# Nanobody substitutions at the helix and strand surface of a KH domain

The target, a K Homology (KH) domain-containing protein from Bacillota, presents a chemically mixed site. Isoleucines from its helices and a strand form a hydrophobic patch, bordered by charged side chains, a glycine-rich loop and an exposed strand edge. A binder has to cover the patch while accommodating the polar groups around it.

Target sequence: MEILDSMLSTIPASRGELSRYAPKILTMTINPDKIRDVIGPSGKQINKIIEDTGVKIDIEQDGTIFISSTEEDMNQKAKKKLLKIL

Starting nanobody: QVQLVESGGGSVQAGGSLRLSCAASGRTSSIFMMAWFRQAPGKERENVAVIILIADSTYYAESVKGRFTISRDNAKNTVYLQMNSLKPEDTAVYYCAANLRFRSDKYRPEAYDYWGQGTQVTVSS

The predicted pose of the binder on its target:
Amino acid sequence: MEILDSMLSTIPASRGELSRYAPKILTMTINPDKIRDVIGPSGKQINKIIEDTGVKIDIEQDGTIFISSTEEDMNQKAKKKLLKIL
Amino acid sequence: QVQLVESGGGSVQAGGSLRLSCAASGRTSSIFMMAWFRQAPGKERENVAVIILIADSTYYAESVKGRFTISRDNAKNTVYLQMNSLKPEDTAVYYCAANLRFRSDKYRPEAYDYWGQGTQVTVSS
Repeated sequence: MEILDSMLSTIPASRGELSRYAPKILTMTINPDKIRDVIGPSGKQINKIIEDTGVKIDIEQDGTIFISSTEEDMNQKAKKKLLKIL
Repeated sequence: QVQLVESGGGSVQAGGSLRLSCAASGRTSSIFMMAWFRQAPGKERENVAVIILIADSTYYAESVKGRFTISRDNAKNTVYLQMNSLKPEDTAVYYCAANLRFRSDKYRPEAYDYWGQGTQVTVSS
């Protein structure tokens, strides 16, 4: 993918330092029946969490949630916000 | 797997309207998100609209807000893009896309695993 190549070409040559900028992934599991609540009406619930924390959130239909960002503190903040919905 | 087939493209004068359809088949009950993308010659594929089916959430690119509406008909496993007040800059190949999970990067093509073949929309001045 040209976009991925462009991003990699702007990173310093040291491969060891790339691991510091890689996304950190936090996984949690919820009852699948609660996915609608996490997203919220018109997606407003999950959008606010994403705006407040800057994380990427992926939700599988089985209730598995992946939270990723370069900042572990933000991942934990997003998880805490998701748990309050439940 | 999921198969997506677009239809409804064509030529129209500026100010006109078109409605695109995207018929889904296969594992349609597993579809979480559907989207319309478009690609004009020499440009990158860009998101036009997204619908998150479980929450009936819709999202639109700024350039089409107020003119385009994404909607669905679950009985027919079909998603539509109603395009009103069309402009020459809306000329592009329009693609339907789908994914079986929620992705917060839903505006990027990389968020979607399934794609249709595309349908041409041409808006003349």

All structures and binding effects described here come from prediction, with no laboratory measurement behind them. Residues are numbered sequentially along each chain, not by an antibody scheme. Each mutant is made from, and compared with, the incumbent, the best design up to that point.

In the starting model, the binder's CDR1 lies near target Q61, and CDR2 spans the helices and the loop between them. CDR3 runs along the target strand from K56 to E60.

## The binding loops around the isoleucine patch

With F32->V in CDR1, predicted binding parallels that of the incumbent, which is kept. The phenylalanine rests against target I35, I39 and Q61, whereas the shorter valine reaches only Q61. Binder I54 gains contact with target I39, which may offset part of the loss.

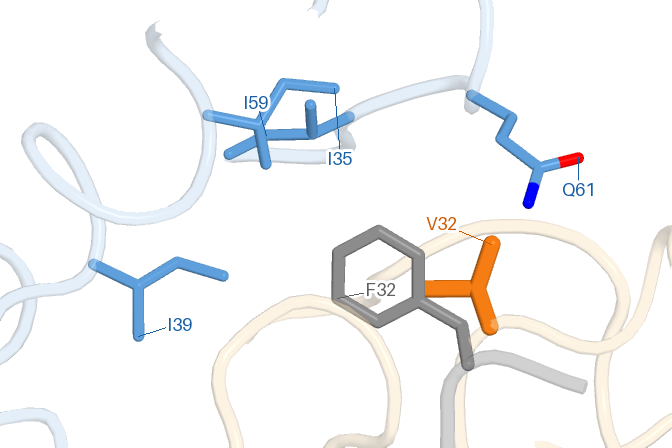
Binder F32->V beside target I35, I39, I59 and Q61, with the old side chain gray, the new one orange and target residues blue. In every panel, a dashed line is a polar contact in that particular model; the discussion ignores those that don't recur across predictions.

Combining S30->H in CDR1 with R101->Q in CDR3 gives a computed outcome that is negative for binding, and neither is retained. Binder H30 keeps the backbone hydrogen bond to target Q61, and Q101 still lies against target E60. Removing a positive charge beside that glutamate could be costly, but the paired substitutions cannot be separated.

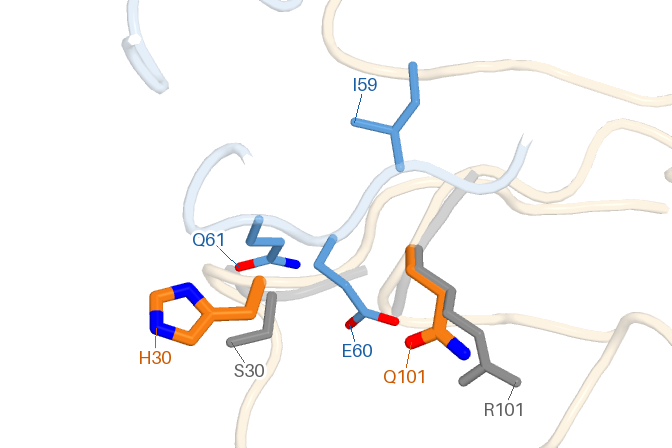
Binder R101->Q and S30->H with target I59, E60 and Q61.

For the binder carrying F102->Y and K106->F in CDR3, predicted association is favored over the incumbent, and both substitutions are carried forward. Like phenylalanine, the tyrosine sits against target I46, I57 and I59 and bonds backbone to backbone with I59. Binder K106 only grazes target N47, and F106 has no persistent contact. The salt bridge from binder R103 to target D58 is lost. These contacts do not explain the gain, and neither substitution can be credited alone.

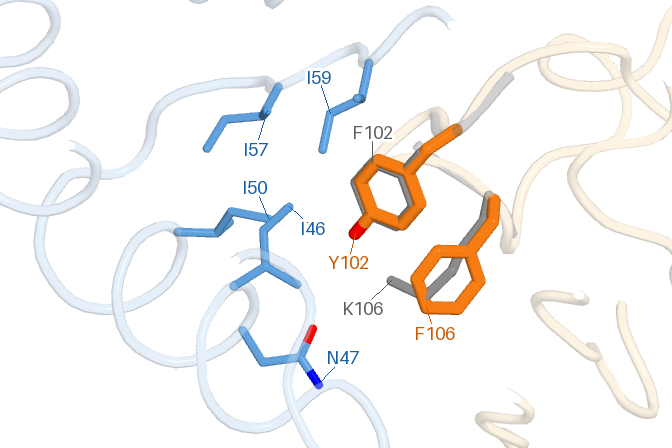
Binder F102->Y and K106->F with target I46, N47, I50, I57 and I59.

With A55->S in CDR2 and R103->P in CDR3, the modelled interaction suffers severely, and the pair is discarded. No reliable complex is predicted. In the incumbent, binder A55 touches target I39 and R103 lies against target D58. Proline may distort the segment that pairs with the target strand, although placing a polar serine beside an isoleucine could also contribute.

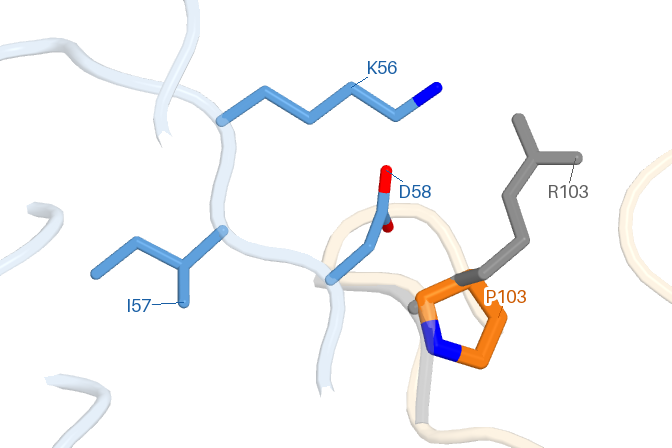
Binder R103->P with target K56, I57 and D58.

The I54->A mutant in CDR2 matches the incumbent in predicted binding and is not adopted. The isoleucine contacts target I35 and makes a backbone hydrogen bond to target R36, while alanine merely brushes both. Binder F32 gains contact with target I59 and E60, suggesting that small rearrangements can compensate for a shorter side chain here.

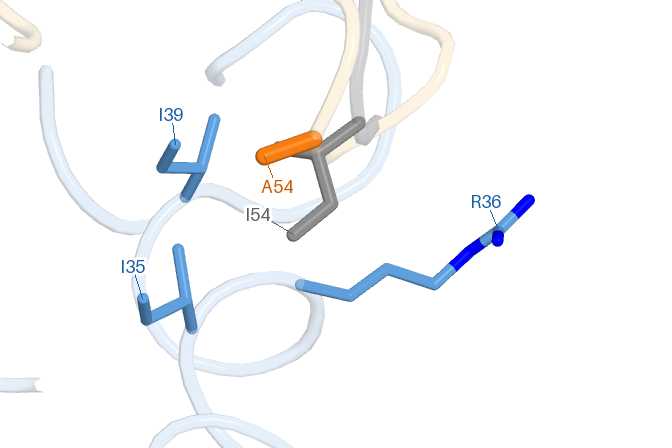
Binder I54->A with target I35, R36 and I39.

For S29->N in CDR1, the computed outcome is flat for binding, so serine stays. Both residues make only glancing contact with target Q61, as expected of a position at the margin of the interface.

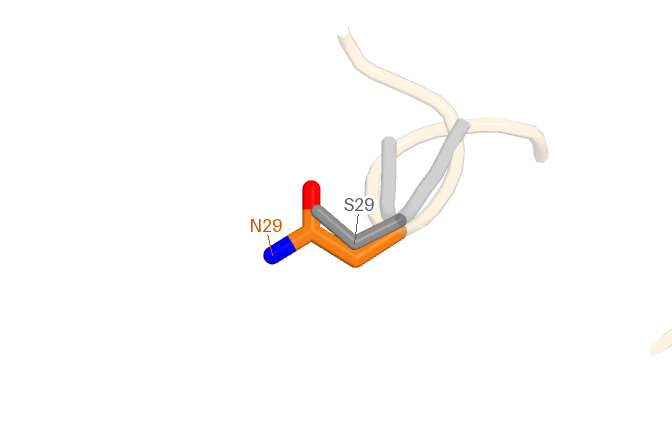
Binder S29->N, with no target residue close enough to be drawn.

## CDR3 along the strand edge

With S104->P, predicted association is strongly disfavored relative to the incumbent, and the mutant is dropped. Binder S104 pairs its backbone with that of target I57, and its hydroxyl also bonds to the I57 backbone. Proline has neither an amide hydrogen nor a hydroxyl, which plausibly explains why no dependable binding arrangement emerges.

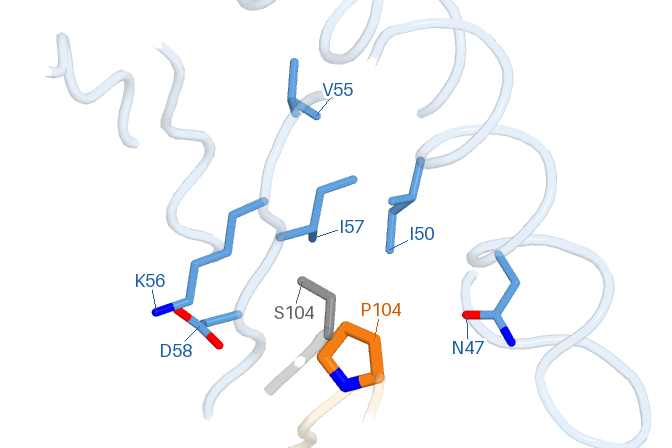
Binder S104->P with target N47, I50 and V55 through D58.

The modelled interaction suffers greatly with Y102->W, and tyrosine is kept. Tryptophan preserves the backbone bond to target I59 and contact with target I46 and I59, but touches I39 in place of I57. In CDR2, binder A55, S57 and Y59 lose their packing against target I39, S42 and N47, respectively. The larger ring appears to shift how the whole binder sits.

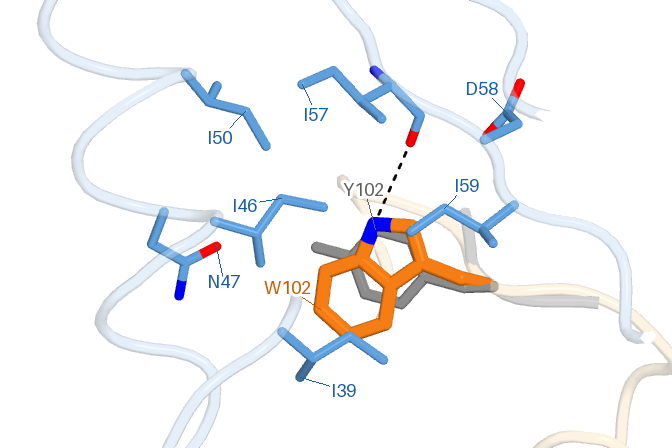
Binder Y102->W with target I39, I46, I50, I57 and I59.

The Y102->V mutant also falls far below the incumbent in predicted binding and is rejected. The model cannot place it with confidence. Valine is hydrophobic but probably too short to span target I46, I57 and I59. Together with the tryptophan result, this suggests a pocket sized for a single aromatic ring.

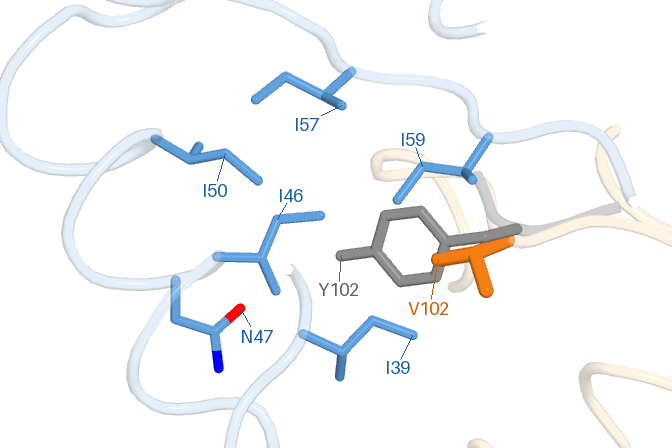
Binder Y102->V with target I39, I46, I50, I57 and I59.

For I31->L in CDR1 together with S104->L, the computed outcome is strongly negative, and neither is kept. The position of the bound nanobody becomes uncertain. Binder I31 scarcely reaches target Q61 in the incumbent, so the loss of the serine hydroxyl at target I57 is the likelier cause, though this mutant does not isolate it.

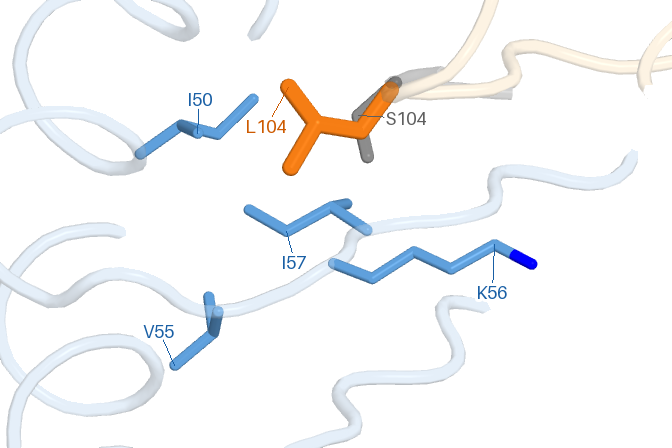
Binder S104->L, laid onto the earlier design's pose, with target I50, V55, K56 and I57.

## CDR2 at the target loop, and the flanks of the strand

For the binder carrying S57->K in CDR2 and R103->L in CDR3, predicted association is heavily disfavored, and the incumbent stands. Binder S57 hydrogen-bonds to the backbones of target S42 and G43. Lysine lies against both but keeps only the bond to S42. Binder L103 still touches target D58, without a charge to complement it, and Y102 loses contact with target I57. Either substitution could be responsible.

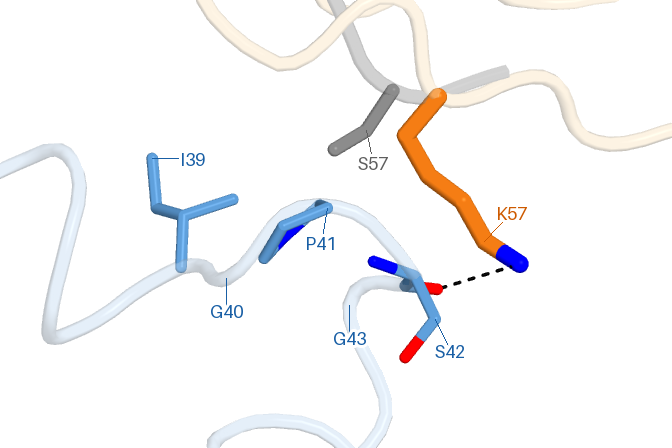
Binder S57->K with target I39 through G43.

With S30->Q in CDR1 and I52->Y in CDR2, the modelled interaction suffers badly, and both are discarded. Binder Q30 retains the backbone bond to target Q61. Binder I52 lightly touches target I39, whereas the tyrosine finds no stable contact, and binder Y59 loses its packing against target N47. The bulky ring may disturb CDR2, but the contacts do not account for so large a decline.

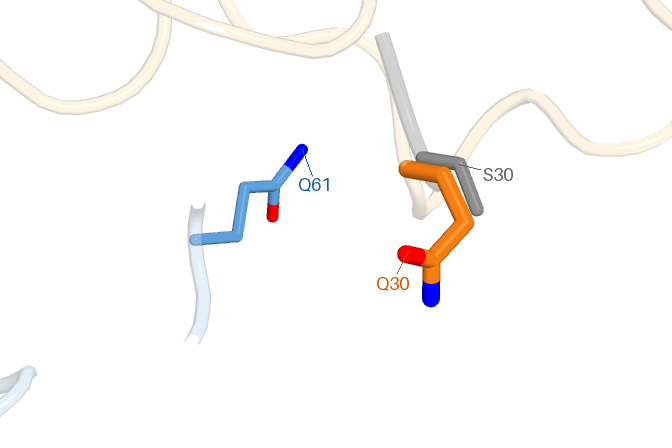
Binder S30->Q with target Q61.

The S104->I mutant greatly underperforms the incumbent in predicted binding and is set aside. It yields no credible bound structure. With no accompanying substitution, the result suggests that a bulky side chain lacking a hydroxyl fits poorly against the backbone of target I57, despite the hydrophobic residues nearby.

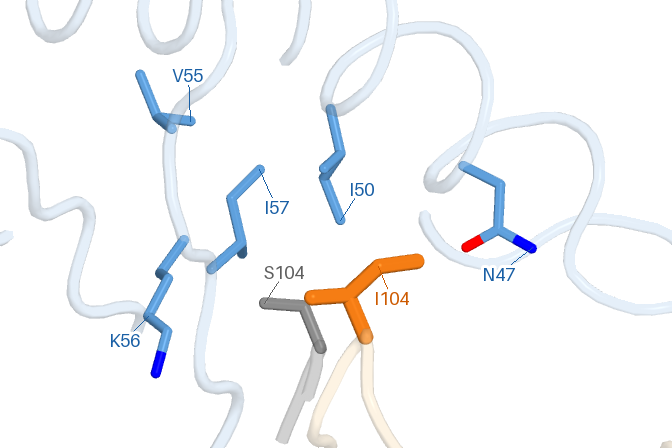
Binder S104->I with target N47, I50, V55, K56 and I57.

Pairing F32->K with S104->V gives a sharply negative computed outcome, and neither is carried forward. The complex is again unresolved. Lysine puts a charge where binder F32 covers target I35 and I39, and valine removes the hydroxyl that bonds to target I57. Both changes are plausible causes.

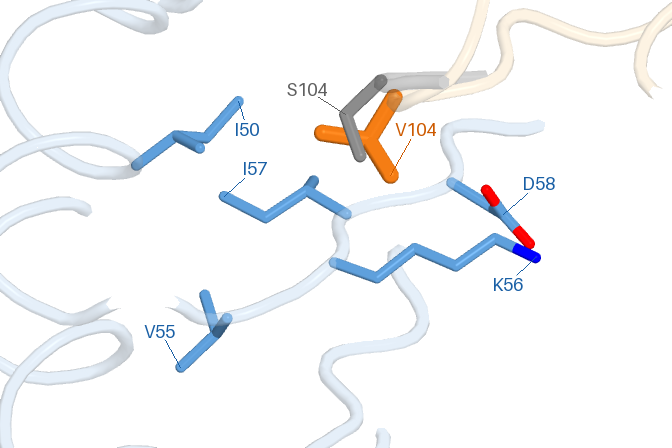
Binder S104->V, laid onto the earlier design's pose, with target I50 and V55 through D58.

With S57->V, predicted association is favored, and this mutant becomes the incumbent. Valine gives up the serine's hydrogen bonds to the backbones of target S42 and G43 and fits against both residues instead. Binder F32 also gains contact with target I59, and R101 with target D58. Close nonpolar contact may be worth more at this loop than hydrogen bonds that water can also supply.

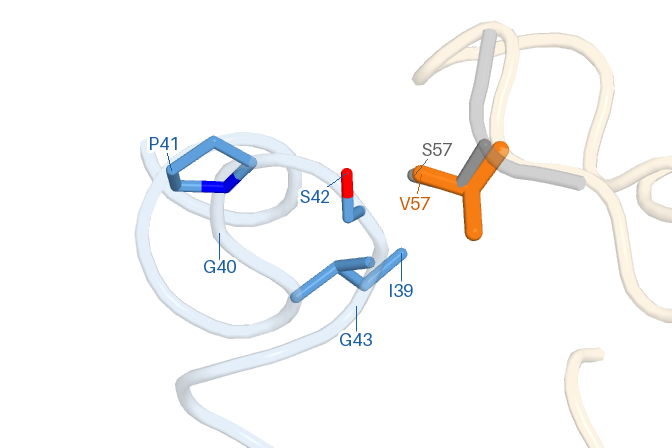
Binder S57->V with target I39 through G43.

## Around target Q61 and the strand backbone

The modelled interaction benefits from L100->D in CDR3, which joins the incumbent. Leucine hardly reaches target Q61, whereas the aspartate mutant makes a backbone hydrogen bond to it. Binder I52 settles against target I39, while I54 and A55 lose contact with target I35 and I39, respectively. Because the new bond involves backbone, the gain may reflect loop positioning more than charge.

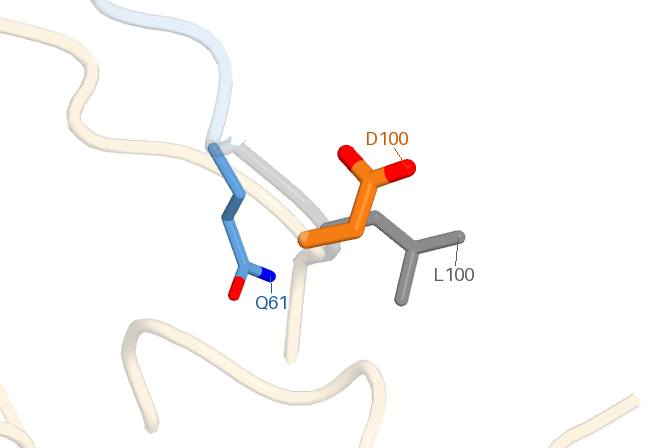
Binder L100->D with target Q61.

The S104->G mutant falls well short of the incumbent in predicted binding, so serine remains. Glycine keeps the backbone pairing with target I57 and adds a backbone bond to target D58. It loses the hydroxyl bond and the side-chain contact with target I50 and I57, and may make the loop more flexible. Smallness alone therefore seems insufficient at this position.

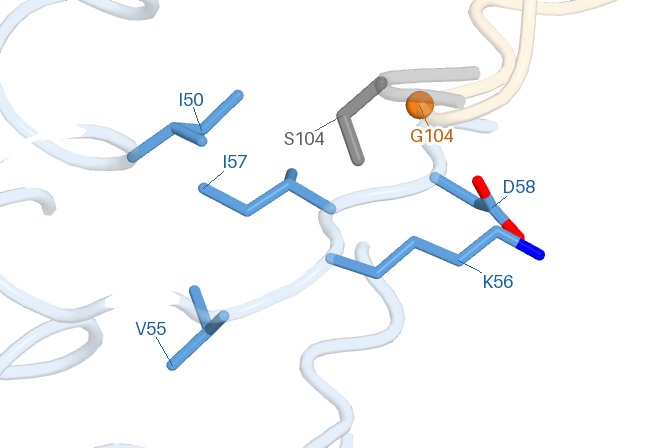
Binder S104->G with target I50 and V55 through D58.

For S30->R with F32->I, the computed outcome is negative for binding, and the incumbent is kept. Binder R30 loses the backbone bond to target Q61, as does D100, although S29 gains one. Binder I32 contacts target E60 and Q61, leaving I35 and I39. Valine at binder position 32 also leaves those isoleucines without a predicted penalty, so that loss alone may not explain the decline.

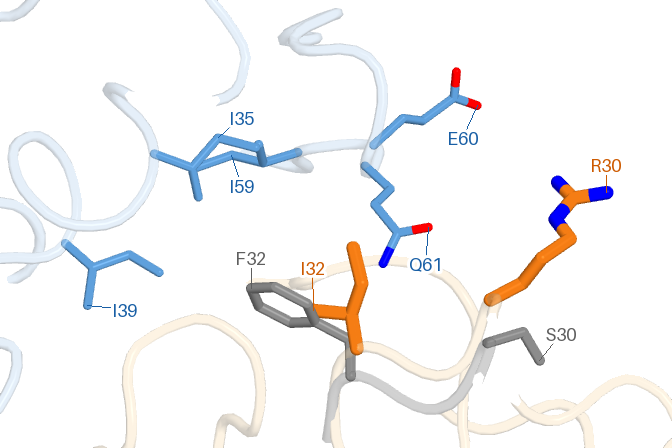
Binder F32->I and S30->R with target I35, I39, I59, E60 and Q61.

## The assembled interface

The best design carries S57->V, L100->D, F102->Y and K106->F. Its interface is modelled with confidence, and its predicted binding is far better than that of the starting nanobody.

Final nanobody: QVQLVESGGGSVQAGGSLRLSCAASGRTSSIFMMAWFRQAPGKERENVAVIILIADVTYYAESVKGRFTISRDNAKNTVYLQMNSLKPEDTAVYYCAANDRYRSDFYRPEAYDYWGQGTQVTVSS

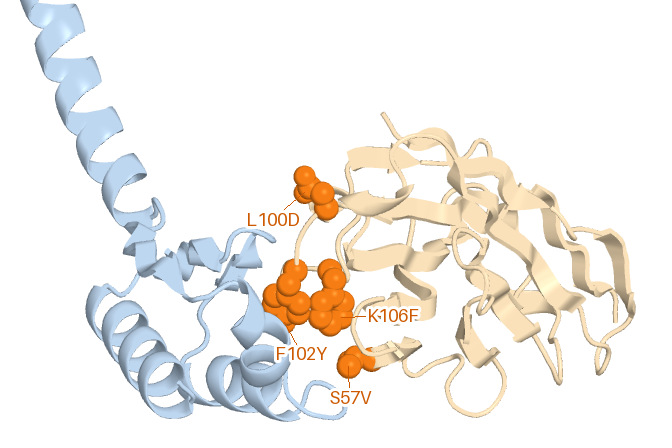
The final complex, with the target pale blue, the binder pale orange and side chains that differ from the start as orange spheres.

The predictions favor a binder whose CDR3 pairs backbone to backbone with target I57 and I59. Binder position 102 is best served by tyrosine or phenylalanine against target I46, I57 and I59. Position 104 calls for serine, which is compact and can bond to the target backbone. In the final model, binder R101, R103 and D105 form salt bridges with target E60, D58 and K56, respectively, though no mutant tests these charges in isolation.

Around this core, the predictions favor valine at binder position 57 against the target loop, and aspartate at 100 near target Q61. Binder F32 and I52 cover target I39, and binder Y59 hydrogen-bonds to target N47. The binder tolerates asparagine at 29, valine at 32 and alanine at 54 without gain. The clearest changes to avoid are tryptophan or valine at 102, and proline, glycine or a bulky aliphatic residue at 104. Replacing binder S30 or R103 also fares poorly in the models, but that evidence comes only from paired substitutions.